Target: DUF4019 domain-containing protein from Paenibacillaceae.

Target sequence: MRKSYLKEIVYTLLCGSVIIMSGCTATSTNGNVNNDQPMQRQSKISVEEAETLKELADVWANALKTRDGKPRYEMMSEQAKEKFKQEQIGRSGEDWNFIIGDSSPWVVDYEINMEGMTATITYLTETSEPAKYSMQETVTFIKEQDTFVVDTYQTIF

Starting nanobody, numbered sequentially along the chain: QVQLQESGGGLVQPGGSLRLSCAASGFTFSDRAMRWYRQAPGEEREFVAFISRDGGRTNYADSVKGRFTISRDNGKNTLYLQMNSLKPEDTAVYFCVALRFFYPDSWGQGTQVTVSS

Computed backbone of the complex, before any changes:
């Protein structure tokens, strides 16, 4: 059974005492020193991290093309896994499985646009009919320890 | 335009059987996976059964496993639900649903099933 979740919340609020630290230093006024750190570095992910996120987004997108949700599930946060489980239960019952995208149209290709830790995926689909369907997903990653996981996902038709 | 028409509902005693049909038109039926949902008064719609495009894979809600059988005849553009060993808790409006990808896209009007002694 989970430990008292409510106690942790109350303790955090009650421990919100103001701690005032006096920084008394002799100040040199040689010019306009401000804290203009390069915002790009603080808000940017590394090149290696960006490449990793793109690879994960590719795994995510390809899972729909192969109609197998297991690669998606394995990269989800625990909260996203629970959402996925409930969605599949609502689609196929309590003996849920990882099958996704098992009806017309079919994904034949996709394009991924990365913006920071968010992927926007546009799917190219086909059907046996002349009708065309658009499908796009937005997938947001978060960092957990030394790994990236999908925290939210949304489909747009 | 997509049309789905359910039929075969009615009043039946507990332990009885009914067979629901859903006639489909306006789309390529064999390209679509299908589901049955049901809705009892004052409740949300709930999943009943799923069938893949070729009928090779099916799934059921736990509450109906072993009693209900989903099937399809792609030559007749018709979806079926064979309901055996009916219980009062099976009383609901039953809807057939055509999927786009794995989302409900098109719904029938529903057919009433009432199980009462």

All structures and outcomes here were computed from predictions of the binding interface, not measured.

## Round 1: positions 27 and 102

The binder replacements F27->Y in CDR1 and F102->G in CDR3 were together predicted to destabilize the complex greatly. F27 had only grazed target E129, whereas F102 had rested against target L64, R91, I100 and G101. The variant could not be placed reliably on the target. Loss of the F102 ring seemed the likelier cause, but neither replacement was tested alone.

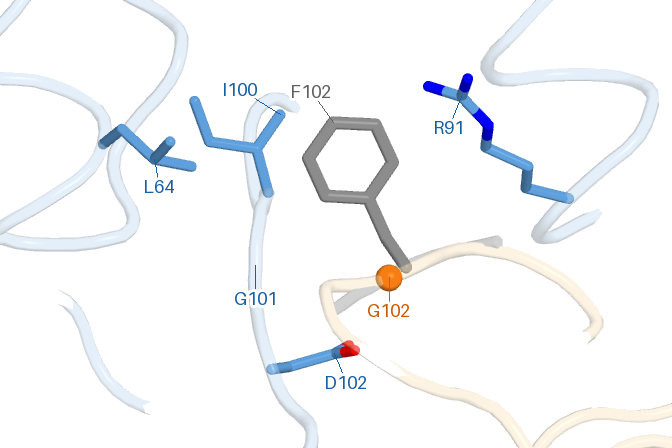
F102->G overlaid on the earlier pose, with the old side chain gray, the new residue orange, and target L64, R91, I100, G101 and D102 blue. Throughout, dashed lines are the polar contacts of just the one model drawn; the discussion ignores those that don't recur across predictions.

## Round 2: position 32

R32->T in CDR1 was predicted to impair binding severely. The arginine had hydrogen-bonded to target Y133, and no dependable pose emerged without it. Short, branched threonine probably lacked the reach needed here.

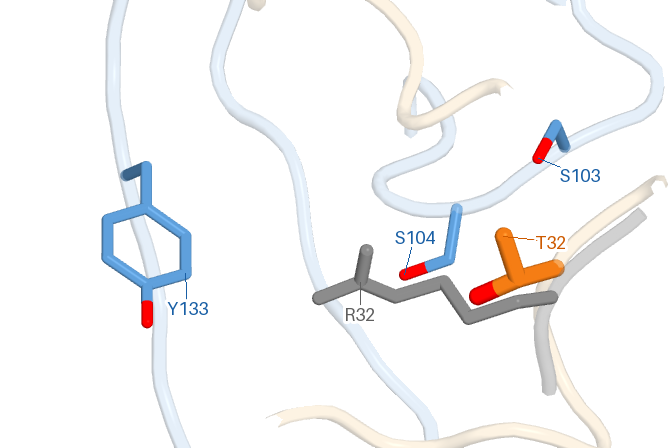
R32->T beside target S103, S104 and Y133.

## Round 3: position 102

With F102->P in CDR3, the design was expected to be a much weaker binder. Its placement was uncertain, leaving no new contacts to interpret. Proline both removes the aromatic ring and restricts the backbone, and either change could have disrupted the fit around target L64 and I100.

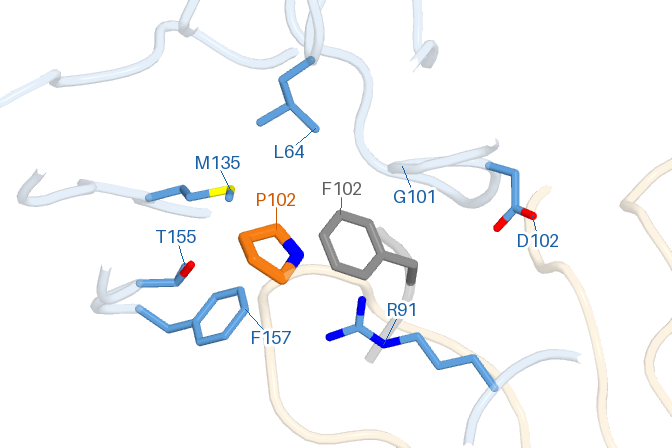
F102->P overlaid on the earlier pose, near target L64, R91, G101 and D102.

## Round 4: position 52

S52->N in CDR2 was predicted to improve binding, and this variant replaced the starting design as the reference. Serine had made no consistent contact, while the longer asparagine lay against target D102, which may explain the gain. Elsewhere, binder D62 gained a backbone hydrogen bond to target E94.

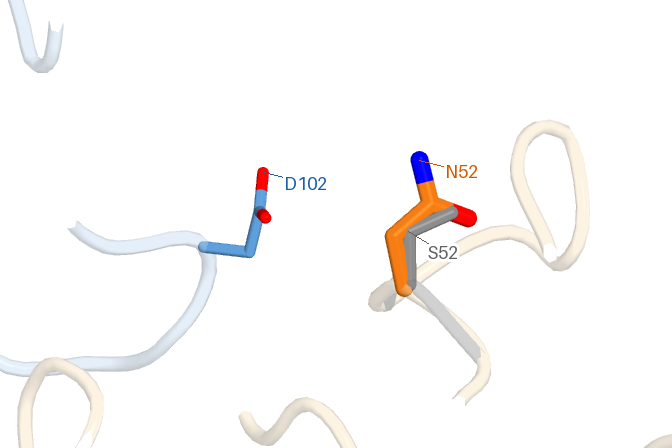
S52->N beside target D102, with the previous binder overlaid on the new pose.

## Round 5: position 57

R57->L in CDR2 was predicted to destabilize the complex sharply. Arginine had leaned on target I99 and formed a salt bridge with target D102. The variant had no trustworthy pose. Leucine can offer nonpolar contact but no charge, suggesting that this reference depended on a positive partner for D102.

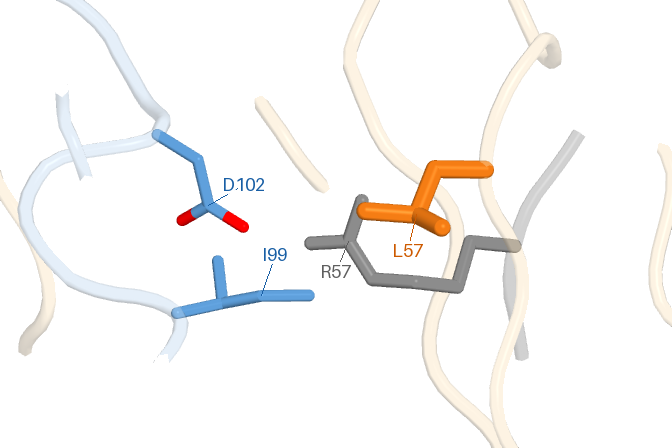
R57->L with target I99 and D102.

## Round 6: position 103

Y103->F in CDR3 left predicted binding essentially unchanged and was not kept. Removing the hydroxyl cost the hydrogen bond to target T155, but the ring stayed against T155 and F157 and also met target M135. Binder R53 lost contact with target W106. The hydroxyl appeared dispensable.

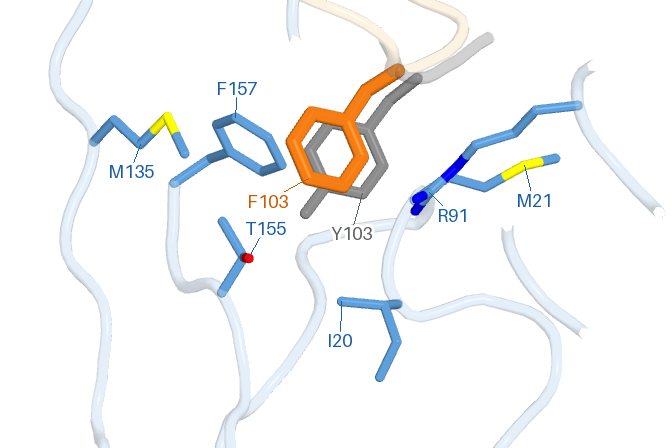
Y103->F near target M135, T155 and F157.

## Round 7: positions 32 and 103

Combining R32->K in CDR1 with Y103->F in CDR3 was predicted to stabilize the complex, and both entered the reference. By this stage, R32 had only brushed target S103 and S104. Lysine hydrogen-bonded to the backbone and side chain of S104, and to target Y133. F103 retained the ring contacts with target T155 and F157, while binder F101 gained contact with target R67.

Because Y103->F alone had been neutral, the lysine probably supplied the gain, perhaps by placing its amine where arginine's broader tip fitted less well.

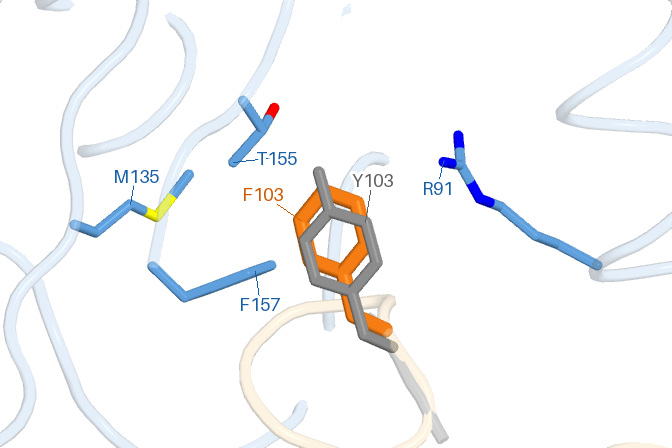
Y103->F with target R91, M135, T155 and F157.

## Round 8: positions 32 and 101

K32->R in CDR1 with F101->G in CDR3 was expected to give a far weaker binder. Lysine had bonded to target S104 and Y133. F101 had sat among target L64, R67, P105, V107 and M135, with its backbone paired to that of S104. No reliable pose was found. Since arginine had been tolerated earlier, losing the ring and loosening the loop probably mattered more, though glycine was not tested separately.

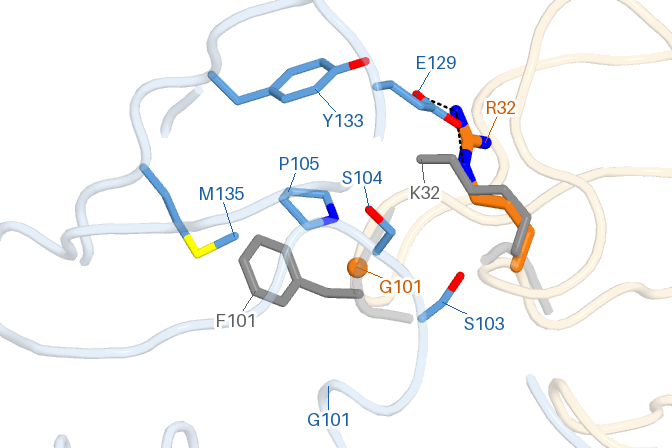
F101->G and K32->R near target S104, P105, Y133 and M135.

## Round 9: position 101

F101->Y in CDR3 was predicted to impair binding greatly. Tyrosine kept phenylalanine's packing partners and added hydrogen bonds, including to the backbone of target P105 and V107. However, binder K32 lost its bonds to target Y133 and the S104 backbone, and binder R100 traded contact with target P105 for a bond to the S134 backbone. Accommodating a hydroxyl in this largely nonpolar pocket may have disturbed the neighbours, since tyrosine's own contacts did not explain the decline.

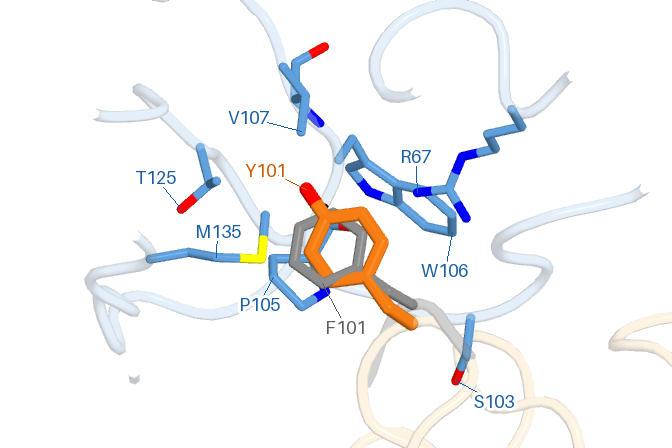
F101->Y among target R67, P105, V107 and M135.

## Round 10: positions 99 and 101

The CDR3 pair L99->M and F101->T was predicted to destabilize the complex severely. Methionine preserved leucine's backbone hydrogen bond to target S103. Threonine still paired with the target backbone but gave up the ring's packing against L64, R67, P105, V107 and M135. Binder K32 also lost bonds to target S104 and Y133. A small polar residue plausibly underfilled the pocket, although a contribution from methionine could not be excluded.

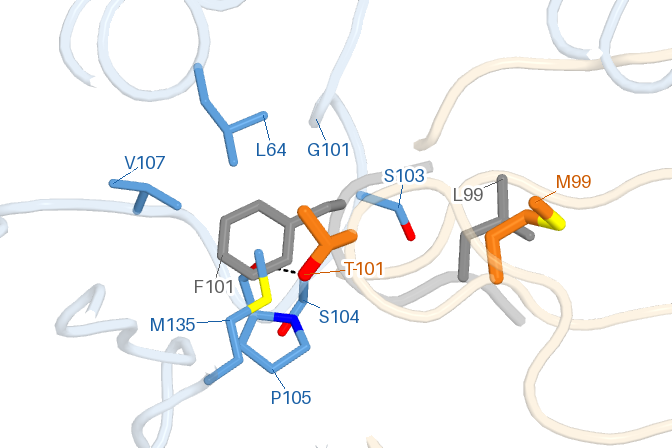
F101->T and L99->M near target L64, S103, P105, V107 and M135.

## Round 11: position 99

L99->E in CDR3 was expected to make a stronger binder and was carried into the reference. Leucine had engaged target S103 only through its own backbone. Glutamate lay against S103 and hydrogen-bonded to its side chain and to the backbone of target D102 and S103. Its carboxylate probably suited the loop's hydrogen-bond donors, despite the nearby aspartate.

Binder R53 and F101 also gained backbone hydrogen bonds, while binder T28 lost its hold on target E129 and K32 its bond to target Y133.

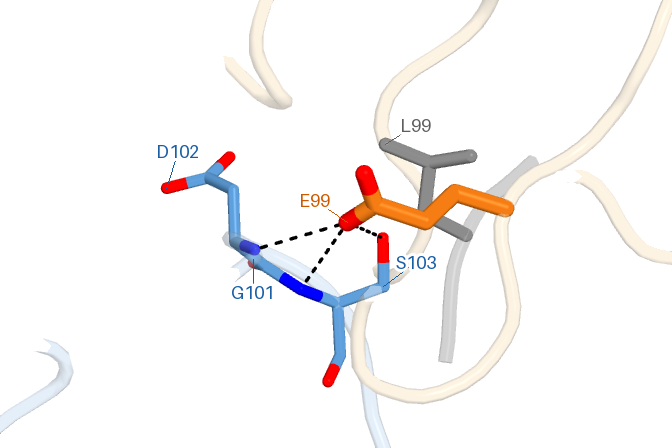
L99->E beside target G101, D102 and S103.

## Round 12: positions 35 and 101

R35->L in CDR1 with F101->L in CDR3 made little difference to predicted stability, so the reference stood. R35 had hydrogen-bonded to the backbone of target R91, which L35 hardly reached. L101 kept the backbone pairing with target S103 and S104 and the contact with M135, exchanging P105, V107 and T125 for L64 and F157. The salt bridge to target D102 passed from binder R53 to R57.

A bulky aliphatic residue thus seemed acceptable at 101, though the two replacements could have offset each other.

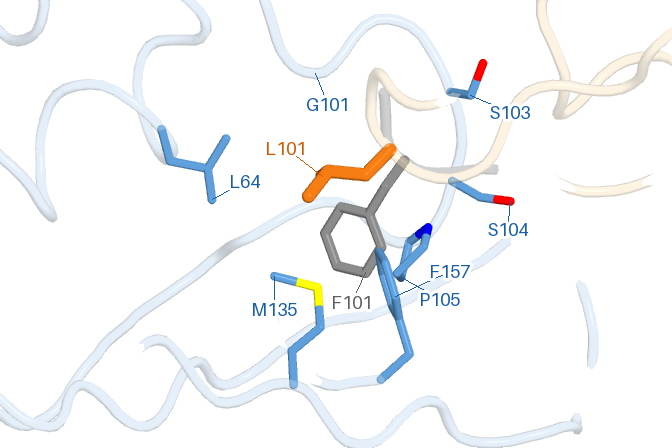
F101->L among target L64, S103, S104, M135 and F157.

## Round 13: position 53

R53->E in CDR2 was predicted to impair binding drastically. Arginine had held target D102 through a salt bridge and hydrogen bonds, whereas glutamate scarcely met D102 or S103. Binder E99 also lost its hydrogen bonds to that loop. Repulsion among these acidic side chains was a likely cause, and a renewed salt bridge from binder R57 to D102 did not compensate.

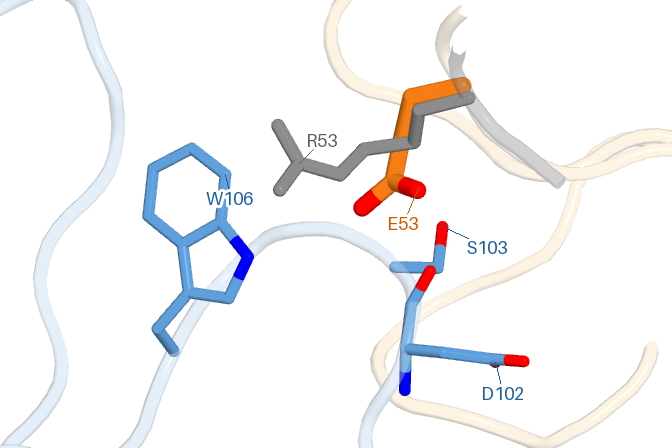
R53->E with target D102, S103 and W106.

## Round 14: position 103

With F103->L in CDR3, binding was expected to stay about level, and phenylalanine was retained. Leucine preserved the contact with target F157 and also reached target I9, while binder R57 regained its salt bridge with target D102. Nonpolar bulk appeared sufficient here without an aromatic ring.

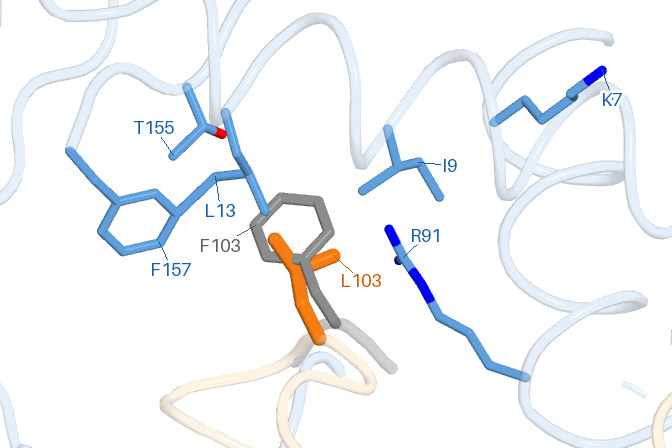
F103->L near target I9, T155 and F157.

## Round 15: position 28

T28->Y in CDR1 had no appreciable effect on predicted binding and was not adopted. Threonine had only skimmed target S128 and E129. Tyrosine rested against both and restored a backbone hydrogen bond to E129, but this extra contact apparently added little.

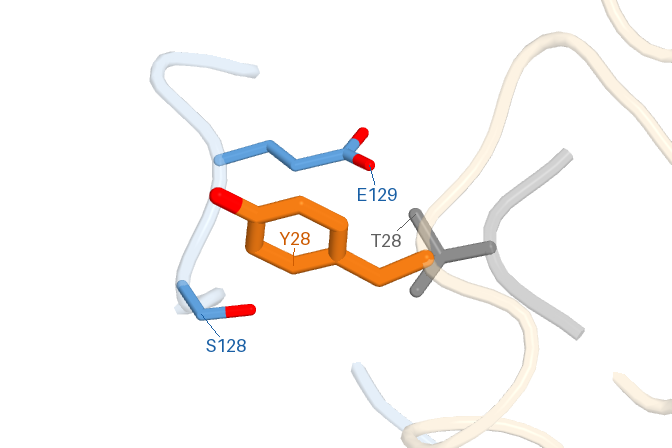
T28->Y beside target S128 and E129.

## What the predictions favor

The best design was the reference from round 11, carrying R32->K, S52->N, L99->E and Y103->F. It was expected to be a far stronger binder than the starting nanobody, and its interface was modelled with confidence.

Its sequence: QVQLQESGGGLVQPGGSLRLSCAASGFTFSDKAMRWYRQAPGEEREFVAFINRDGGRTNYADSVKGRFTISRDNGKNTLYLQMNSLKPEDTAVYFCVAERFFFPDSWGQGTQVTVSS

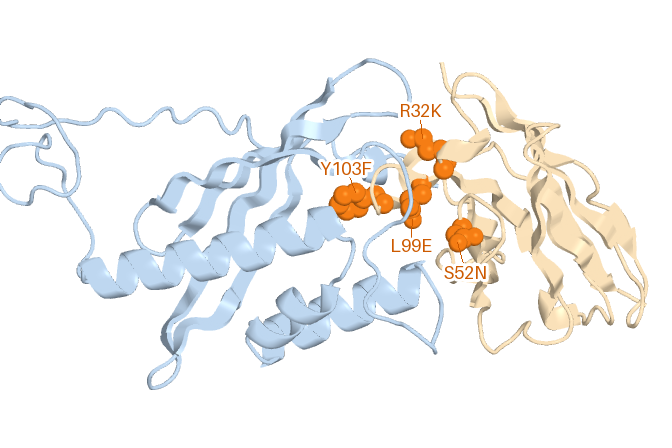
The whole final complex, with the target pale blue, the binder pale orange and side chains that differ from the start as orange spheres.

The predictions favored a binder that surrounded the target's D102 to S104 loop with polar partners: lysine at 32 for S104, glutamate at 99 for S103 and the adjoining backbone, and arginine at 53 for D102. Arginine at 57 was worth preserving as another partner for D102. Asparagine at 52 helped when introduced, although its contact did not persist in the final model.

Beside that loop, they favored hydrophobic bulk in CDR3. Binder F101 filled the site formed by target P105, V107, T125 and M135, F102 covered L64 and I100, and F103 met F157. Leucine was tolerated at 103, and at 101 alongside R35->L. Binder D31 and the framework residues Y37 and F47 also contacted the target but were never varied.

The predictions argued against threonine at 32, negative charge at 53, leucine at 57, tyrosine at 101 and proline at 102. Glycine at 101 or 102 and threonine at 101 also looked unfavorable, though each was seen only in a paired replacement. Added contacts alone were a poor guide, as the tyrosines at 28 and 101 showed.